The target is the protein with UniProt accession Q9RW55.

Target sequence: PQVEQLARQKMWNLAERFVAGESIESAIQAVQALERDGIAGNLDLLGEFIDSPAKCTEFADDVIKLIEAAHAAGIKPYVSIKLSSVGQGKDENGEDLGLTNARRIIAKAKEYGGFICLDMEDHTRVDVTLEQFRTLVGEFGAEHVGTVLQSYLYRSLGDRASLDDLRPNIRMVKGAYLEPATVAYPDKADVDQNYRRLVFQHLKAGNYTNVATHDERIIDDVKRFVLAHGIGKDAFEFQMLYGIRRDLQKQLAAEGYRVRVYLPYGRDWYAYFSRRIAETP

Starting nanobody (VHH), numbered sequentially along the chain: QLQLVESGGGLVQAGGSMRLSCAASGFTFSYAMGWHRQAPGKQRELVAAISGGSTAYDDSVKGRFTISRDNTKNTVYLQMNSLKVEDTAVYYCAAKLYRGSWYFYWGQGTQVTVSS

Predicted complex (target, then binder):
């Protein structure tokens, strides 16, 4: 226990740049600092080992507490959740605890004019997540709930088009899960090209588009695309990770683009930080 | 109410120098600020930005222009050296903040004309 605690503290000294602390209070302070720079926050309570229905509901209750605390601090709530963390999966009666918990979370966010983004996870959850996204947009409206599409999946272009009737707010990401070549492009060049296709098609469809990337070539391509097609800066935003390329975040904001920063926080930061070290040392 | 007032523009010979000032009022002075310019027939473009001690510049002005901030005077400056005819434009001070939505504050602009 003493050795583990010392190792965790040393790891935290490295991690604090990329994680907004362990508490709601530290996360709120980080959002407030971003907002003074003209940058919006995207709060994400980190959770690992949520392995029972009771823990899933407890996690959802904690997300609701975050939404309430953000509102009380003058922050318009914008929170990402993973549906698996709140209990996604039908029971024997066809009831889905994750959907029940998502309704509670989105209802609280809507009360304060806020927004919940349903993170996309591995490929085995895409069908159910898009089905539940459609249900939740029908119940709460597209201005209060969004989802994510992943450019490394072959299916994503078709999924994007199938959602256009919702006028959906979608975050476009490349993808971060280990996926087999049967469902995902193995080559980075194909992933990057498909990312451009997703973003450009979503913008041309007139839907609010979240361009979640640090890839400057793609960012430049988006700038040229919107200028060439007369798309205003109020139709999209760039999204980036806390602690990564703060120079670029500030530059884009100063250029007049909308910028939002993903702010992970919570006691389970170790798994998050380990993934970031593997990807962007 | 937040206001930005530019000053220091005018006519200058190519190769010369000029310093623009932007006086800010109603700000709490940690906001991201910058200078933009708009030449006739062109889009408004970022020239330089300053936020939390970090600075950024458009490639066309790197090494010639310097942005700085004096928090005691609530003023942001743009020092422009080695001016070129291509630098002729209306220069705008800008500030950006987020509070439930993105807000942009612009000054009225100051004309900089660089003669050959």
């Amino acid at each position: 226990p003493q050795v583990e605690q010392l190792a965790r503290q040393k790891m935290w000294n490295l991690a604090e740049r990329f994680v907004a602390g362990e508490s709601i209070e530290s996360a709120i302070q980080a959002v407030q600092a971003l907002e003074r720079d003209g940058i919006a926050g995207n709060l994400d309570l980190l959770g690992e080992f949520i392995d029972s229905p009771a823990k899933c509901t407890e996690f959802a209750d904690d997300v609701i507490k975050l939404i309430e605390a953000a509102h009380a601090a003058g922050i318009k709530p914008y929170v990402s959740i993973k549906l698996s963390s709140v209990g996604q999966g039908k029971d024997e009666n066809g009831e889905d605890l994750g959907l029940t918990n998502a309704r509670r979370i989105i209802a609280k966010a809507k009360e304060y004019g806020g927004f919940i983004c349903l993170d996309m996870e591995d490929h085995t959850r895409v069908d159910v997540t898009l089905e539940q996204f459609r249900t939740l947009v029908g119940e709460f409206g597209a201005e209060h709930v969004g989802t994510v599409l992943q450019s490394y999946l072959y299916r994503s272009l078709g999924d994007r088009a199938s959602l256009d009737d919702l006028r959906p707010n979608i975050r476009m990401v490349k993808g971060a899960y280990l996926e087999p070549a049967t469902v995902a492009y193995p080559d980075k060049a194909d992933v990057d090209q498909n990312y451009r296709r997703l973003v450009f098609q979503h913008l041309k469809a007139g839907n609010y588009t979240n361009v979640a990337t640090h890839d400057e070539r793609i960012i430049d391509d988006v700038k040229r695309f919107v200028l060439a097609h007369g798309i205003g800066k109020d139709a999209f935003e760039f999204q980036m990770l806390y602690g990564i390329r703060r120079d670029l975040q500030k530059q884009l904001a100063a250029e007049g683009y909308r910028v939002r920063v993903y702010l992970p926080y919570g006691r389970d930061w170790y798994a998050y930080f380990s993934r970031r070290i593997a990807e962007t040392p | 109410q937040l206001q930005l007032v530019e000053s220091g523009g005018g006519l200058v010979q190519a190769g010369g120098s000029m310093r623009l000032s932007c006086a800010a009022s109603g700000f709490t002075f940690s906001y991201a600020m910058g200078w933009h310019r708009q030449a006739p027939g062109k889009q408004r473009e970022l020239v330089a930005a300053i936020s939390g001690g970090s600075t950024a510049y458009d490639d066309s002005v790197k090494g010639r222009f310097t942005i700085s901030r004096d928090n005691t005077k609530n003023t942001v400056y743009l020092q422009m050296n080695s001016l070129k005819v291509e630098d002729t434009a209306v220069y705008y001070c800008a500030a950006k903040l987020y509070r439930g939505s993105w807000y942009f504050y612009w000054g009225q602009g100051t004309q900089v004309t660089v003669s050959s």

All structures and binding changes here come from a computational model of each variant's interface, not from measurement.

The first mutant carries F27S in CDR1, where Phe27 has no consistent contact with the target. Predicted binding is stronger, and this becomes the running best. Ser27 makes no lasting contact either, so the contacts do not explain the gain.

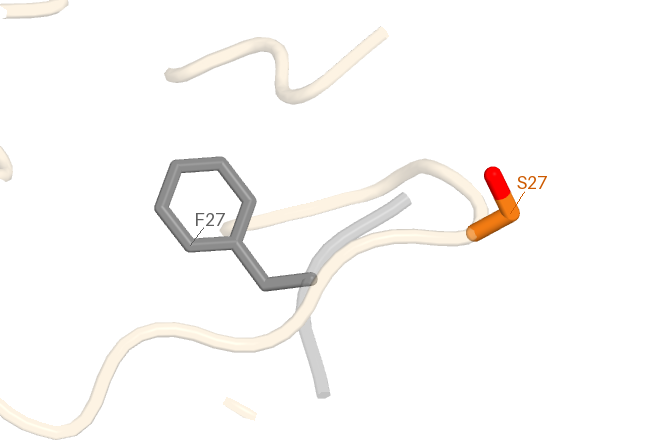
F27S with the old binder laid onto the new pose, the old side chain gray and the new one orange; target residues, blue in close-ups, are too distant to be drawn here. Throughout, dashed lines are the polar contacts of just the one model drawn; a bond that most other predictions lack is treated as absent in the text.

S27R+F104D replaces the non-contacting Ser27 along with CDR3's Phe104, which rests on target Gly256. Computed binding stays about level, and neither substitution is kept. The binder adopts a different pose, with Arg27 hydrogen-bonding to the backbone of target Lys110 and Glu111, and Asp104 forming salt bridges with target Lys76 and Arg258. These polar contacts may only make up for what the original arrangement provides.

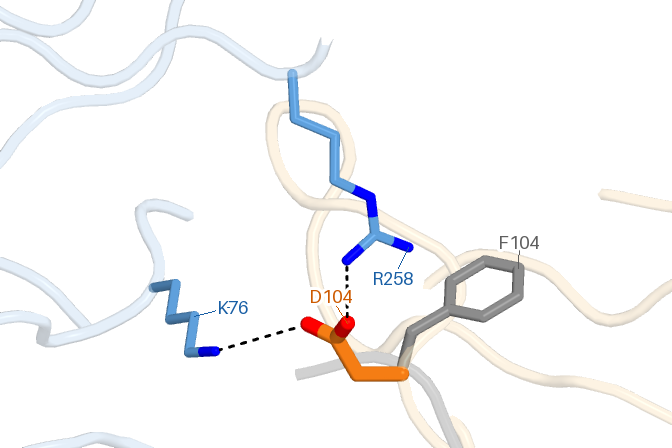
F104D with target Lys76 and Arg258, the old binder overlaid on the new pose.

S30R+G34Y changes two CDR1 residues: Ser30 grazes target Arg36, and Gly34 has no regular partner. The mutant is predicted to bind far worse and is dropped. The model cannot place it reliably, so there are no new contacts to interpret. Repulsion between Arg30 and target Arg36 is one possible cause, though the two substitutions are not tested separately.

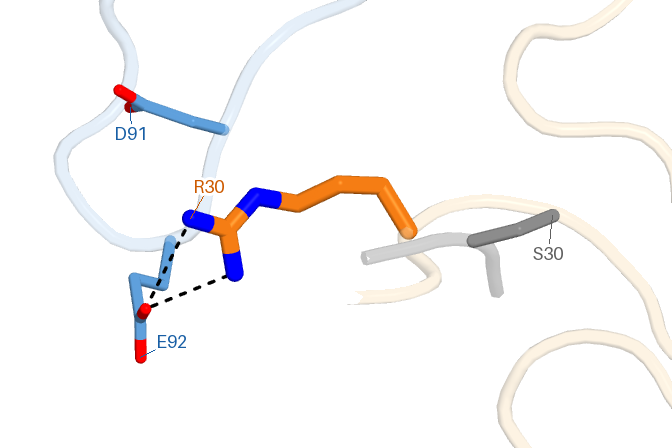
S30R with target Asp91 and Glu92, the old binder overlaid on the new pose.

In A49K+F104D, the residues replaced are CDR2's Ala49, in light contact with target Ala254, and Phe104, lying against target Gly256. Predicted binding is essentially unchanged, so the running best stands. The pose shifts again, leaving Lys49 without a stable partner and Asp104 in a salt bridge with target Arg258. Trading the aromatic contact for a charge pair seems to bring no net benefit in this combination either.

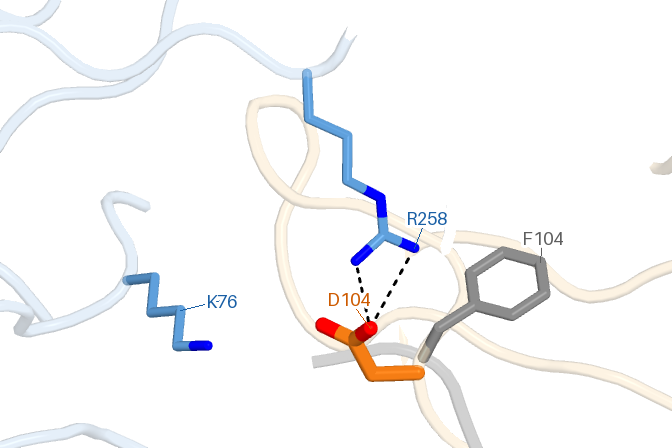
F104D from A49K+F104D with target Lys76 and Arg258, the old binder superimposed on the new pose.

S27F+L97T+F104Y restores the starting residue at non-contacting position 27 and alters CDR3, where Leu97 brushes target Glu35 and Gly38 and Phe104 sits on target Gly256. Computed binding goes down sharply, and the mutant is discarded. No dependable pose emerges. Undoing F27S probably costs something, and the hydroxyls added at 97 and 104 may be poorly accommodated, but their shares are unknown.

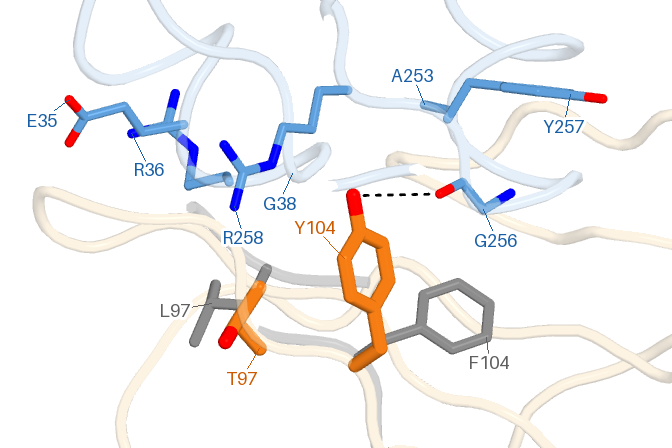
F104Y and L97T among target residues including Glu35, Gly38, Gly256 and Arg258.

Y31N alters a CDR1 tyrosine that lies against target Arg36 and shares a backbone-to-backbone hydrogen bond with it. This mutant is predicted to bind better, and Y31N joins F27S in the running best. Asn31 preserves both interactions, and also touches and hydrogen-bonds to target Asp37. The short amide probably suits this acidic neighbor better than the bulky ring does.

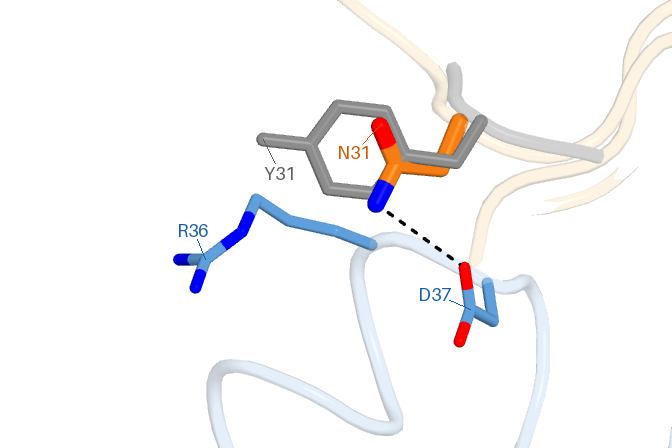
Y31N beside target Arg36 and Asp37.

N31S+F104Y replaces Asn31, the partner of target Arg36 and Asp37, and adds a hydroxyl to the ring on target Gly256. Predicted binding is much weaker, and the pair is not retained. The binder's placement becomes uncertain. Serine may be too short to reproduce the asparagine's contacts, while F104Y has now appeared in two large losses without being tested alone.

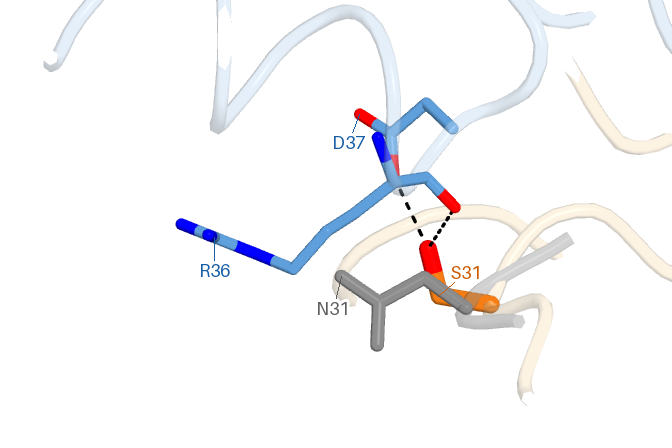
N31S beside target Arg36 and Asp37.

L97I moves the branch point of a CDR3 side chain that only skims target Glu35, Arg36 and Gly38. There is little change in computed binding, and Leu97 stays. Ile97 still skims Glu35 and Gly38, while binder Asn31 loses its hydrogen bond to target Asp37. This peripheral position seems to accept either isomer, and the Asn31 side-chain bond appears dispensable.

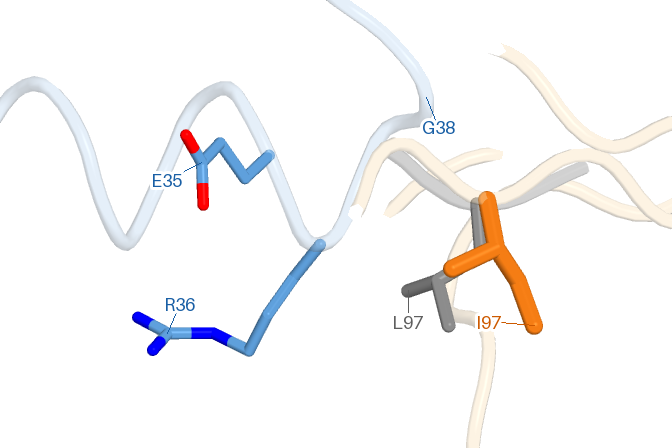
L97I near target Glu35, Arg36 and Gly38.

N31R+A32Y+F104D changes three contacting residues: Asn31 on target Arg36 and Asp37, Ala32 on target Asp37, and Phe104 on target Gly256. The result is predicted to bind much worse and is set aside. The model finds no convincing way to dock it. Two large side chains may crowd a spot where CDR1 runs close to the target, though the loss cannot be assigned to any one substitution.

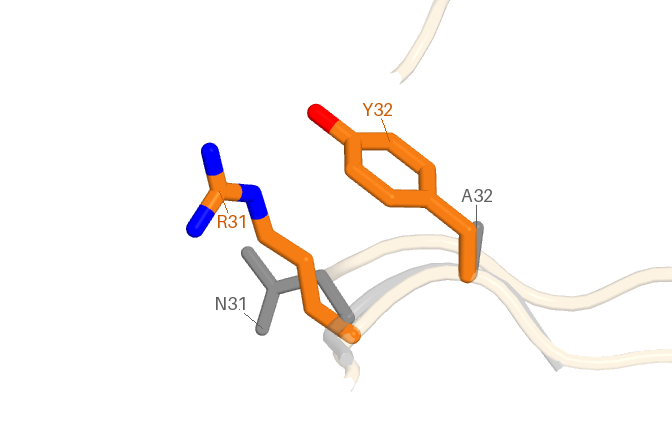
N31R and A32Y with the old binder laid onto the new pose and no target residue near enough to draw.

G34Y+G52E+S54Y spans CDR1 and CDR2. Gly34 has no consistent contact, Gly52 just reaches target Asp37, and Ser54 hydrogen-bonds to target Lys250. Computed binding goes up, and all three substitutions enter the running best. Tyr34 now rests on target Ala254, Glu52 uses its backbone to hydrogen-bond to target Lys250, and Tyr54 lies across target Asp247 and Lys250. Binder Leu46 loses contact with target Glu255, and binder Ser51 gives up its hydrogen bond to target Asp37. Broader coverage of the helix bearing Lys250 plausibly outweighs those losses, but the credit belongs to the set. Tyr34 can evidently be accommodated, which makes S30R the likelier culprit in S30R+G34Y.

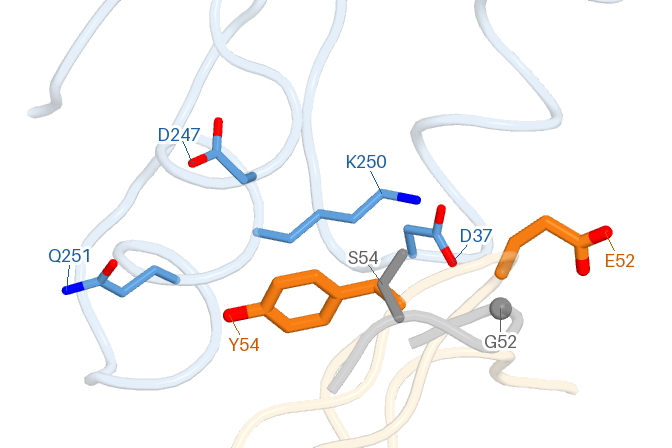
S54Y and G52E with target Asp37, Asp247, Lys250 and Gln251.

S27D+S30R puts charges on two CDR1 serines. Ser27 still has no steady partner, whereas Ser30 now hydrogen-bonds to the backbone of target Arg36. Predicted binding is far weaker, so both serines remain. With no trustworthy pose, the cause is uncertain, but Arg30 could both sacrifice that bond and bring a positive charge toward Arg36.

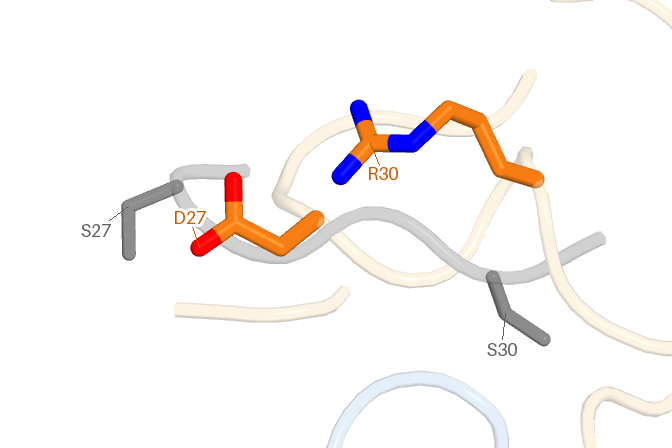
S30R and S27D with the old binder overlaid on the new pose and no target residue within drawing range.

S30R+K96S+Y98L combines the same substitution at Ser30, bonded to target Arg36, with two in CDR3. Lys96 contacts target Gly38 and Ala253 and hydrogen-bonds to the backbone of target Ala253 and Tyr257. Tyr98 covers target Glu35, Gly38, Ile39 and Ala40 and pairs its backbone with that of Glu35. Computed binding goes down steeply, and the mutant is rejected.

Here Arg30 presses against the like-charged target Arg36, and binder Phe29 and Asn31 lose their contacts with that residue. Ser96 only grazes target Asp37 and Gly38, while Leu98 keeps the tyrosine's packing partners but lacks its backbone bond. Binder Tyr34 and His36 gain hydrogen bonds to the backbone of target Asp37 and Ala254, respectively, and His36 meets target Glu255, yet these do not compensate. Charge repulsion and the loss of the lysine's long reach are both plausible causes.

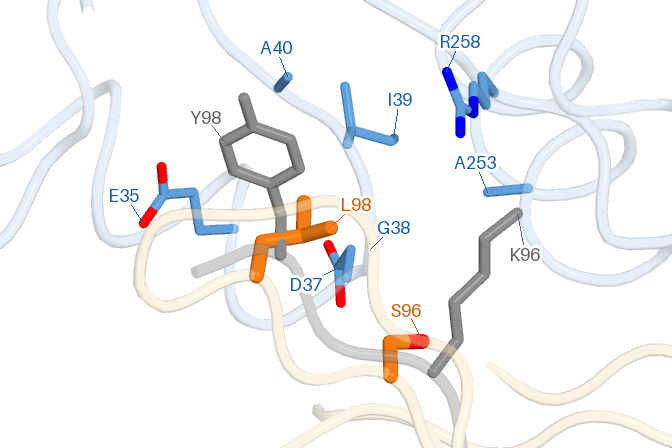
Y98L and K96S among target residues including Glu35, Gly38, Ile39, Ala40 and Ala253.

G100Y adds a ring to a CDR3 glycine whose backbone hydrogen-bonds to target Lys76. The mutant is predicted to bind far worse, and Gly100 is retained. The model no longer settles on a reliable complex. This loss belongs to a single substitution, perhaps because the loop needs glycine's backbone freedom or has no room for tyrosine.

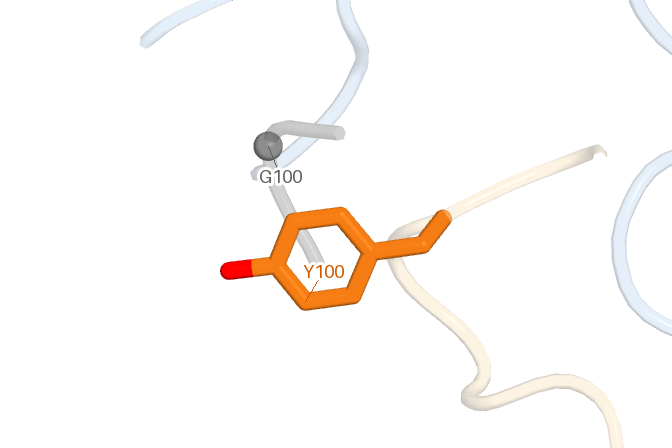
G100Y with the old binder superimposed on the new pose and no target residue close enough to show.

S101T adds a methyl group to the neighboring Ser101, which has no persistent target contact. Predicted binding is probably weaker, and the running best is unchanged. Thr101 lightly touches target Arg258, and binder His36 gains a hydrogen bond to the backbone of target Ala254. These contacts do not explain a loss.

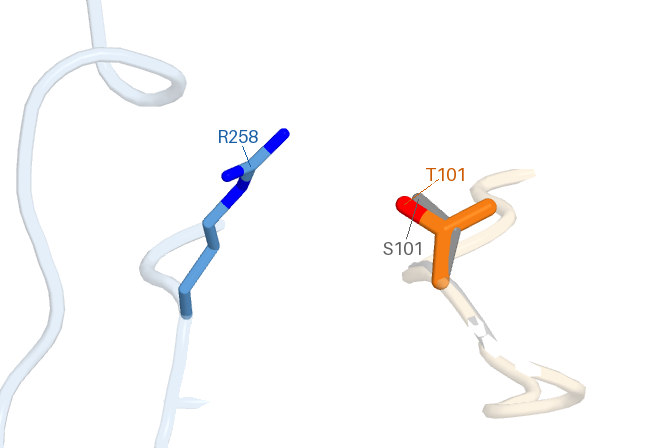
S101T near target Arg258.

The overall best design is F27S+Y31N+G34Y+G52E+S54Y. It is predicted to bind far better than the start, with moderate confidence in the modelled interface.

Final sequence: QLQLVESGGGLVQAGGSMRLSCAASGSTFSNAMYWHRQAPGKQRELVAAISEGYTAYDDSVKGRFTISRDNTKNTVYLQMNSLKVEDTAVYYCAAKLYRGSWYFYWGQGTQVTVSS

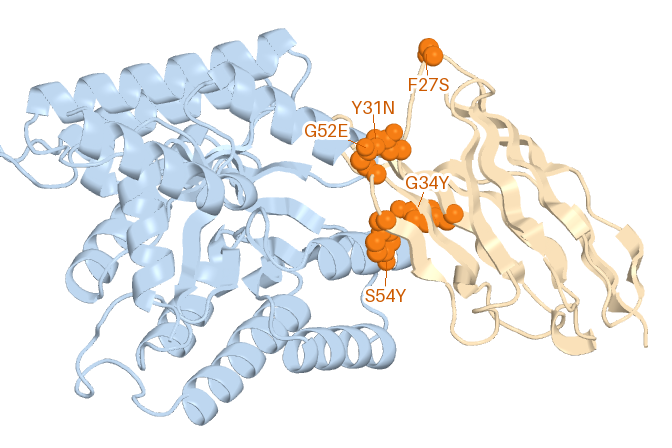
The whole final complex, with the target pale blue, the binder pale orange and the side chains that differ from the start as orange spheres.

The predictions favor a binder that spans two stretches of the target, Glu35 to Ala40 and Asp247 to Arg258, with many of its hydrogen bonds going to the target's backbone. In CDR1, Phe29 and the compact Ser30, Asn31 and Ala32 fit around target Arg36 and Asp37. Asparagine is preferred to tyrosine at 31, although its bond to Asp37 does not persist in the final model. Away from the contacts, serine is preferred to phenylalanine at 27.

Along the target helix from Asp247 to Ala254, the favored set has aromatic side chains at binder positions 34 and 54 together with Glu52, whose hydrogen bond uses its backbone. Framework Leu46 adds packing. In CDR3, the best model keeps the long, positive Lys96 bridging both target stretches, Gly100 at target Lys76, and the rings of Tyr98 and Trp102 around target Ala40, though Trp102 is never varied.

The predictions argue against tyrosine at binder position 100 and, less firmly, threonine at 101. Arginine at 30, tyrosine at 104, bulky residues at 31 and 32 together, and K96S+Y98L all accompany large predicted losses, but only in mutants with other substitutions. Aspartate at 104 can form salt bridges in a shifted pose, yet no mutant carrying it improves computed binding.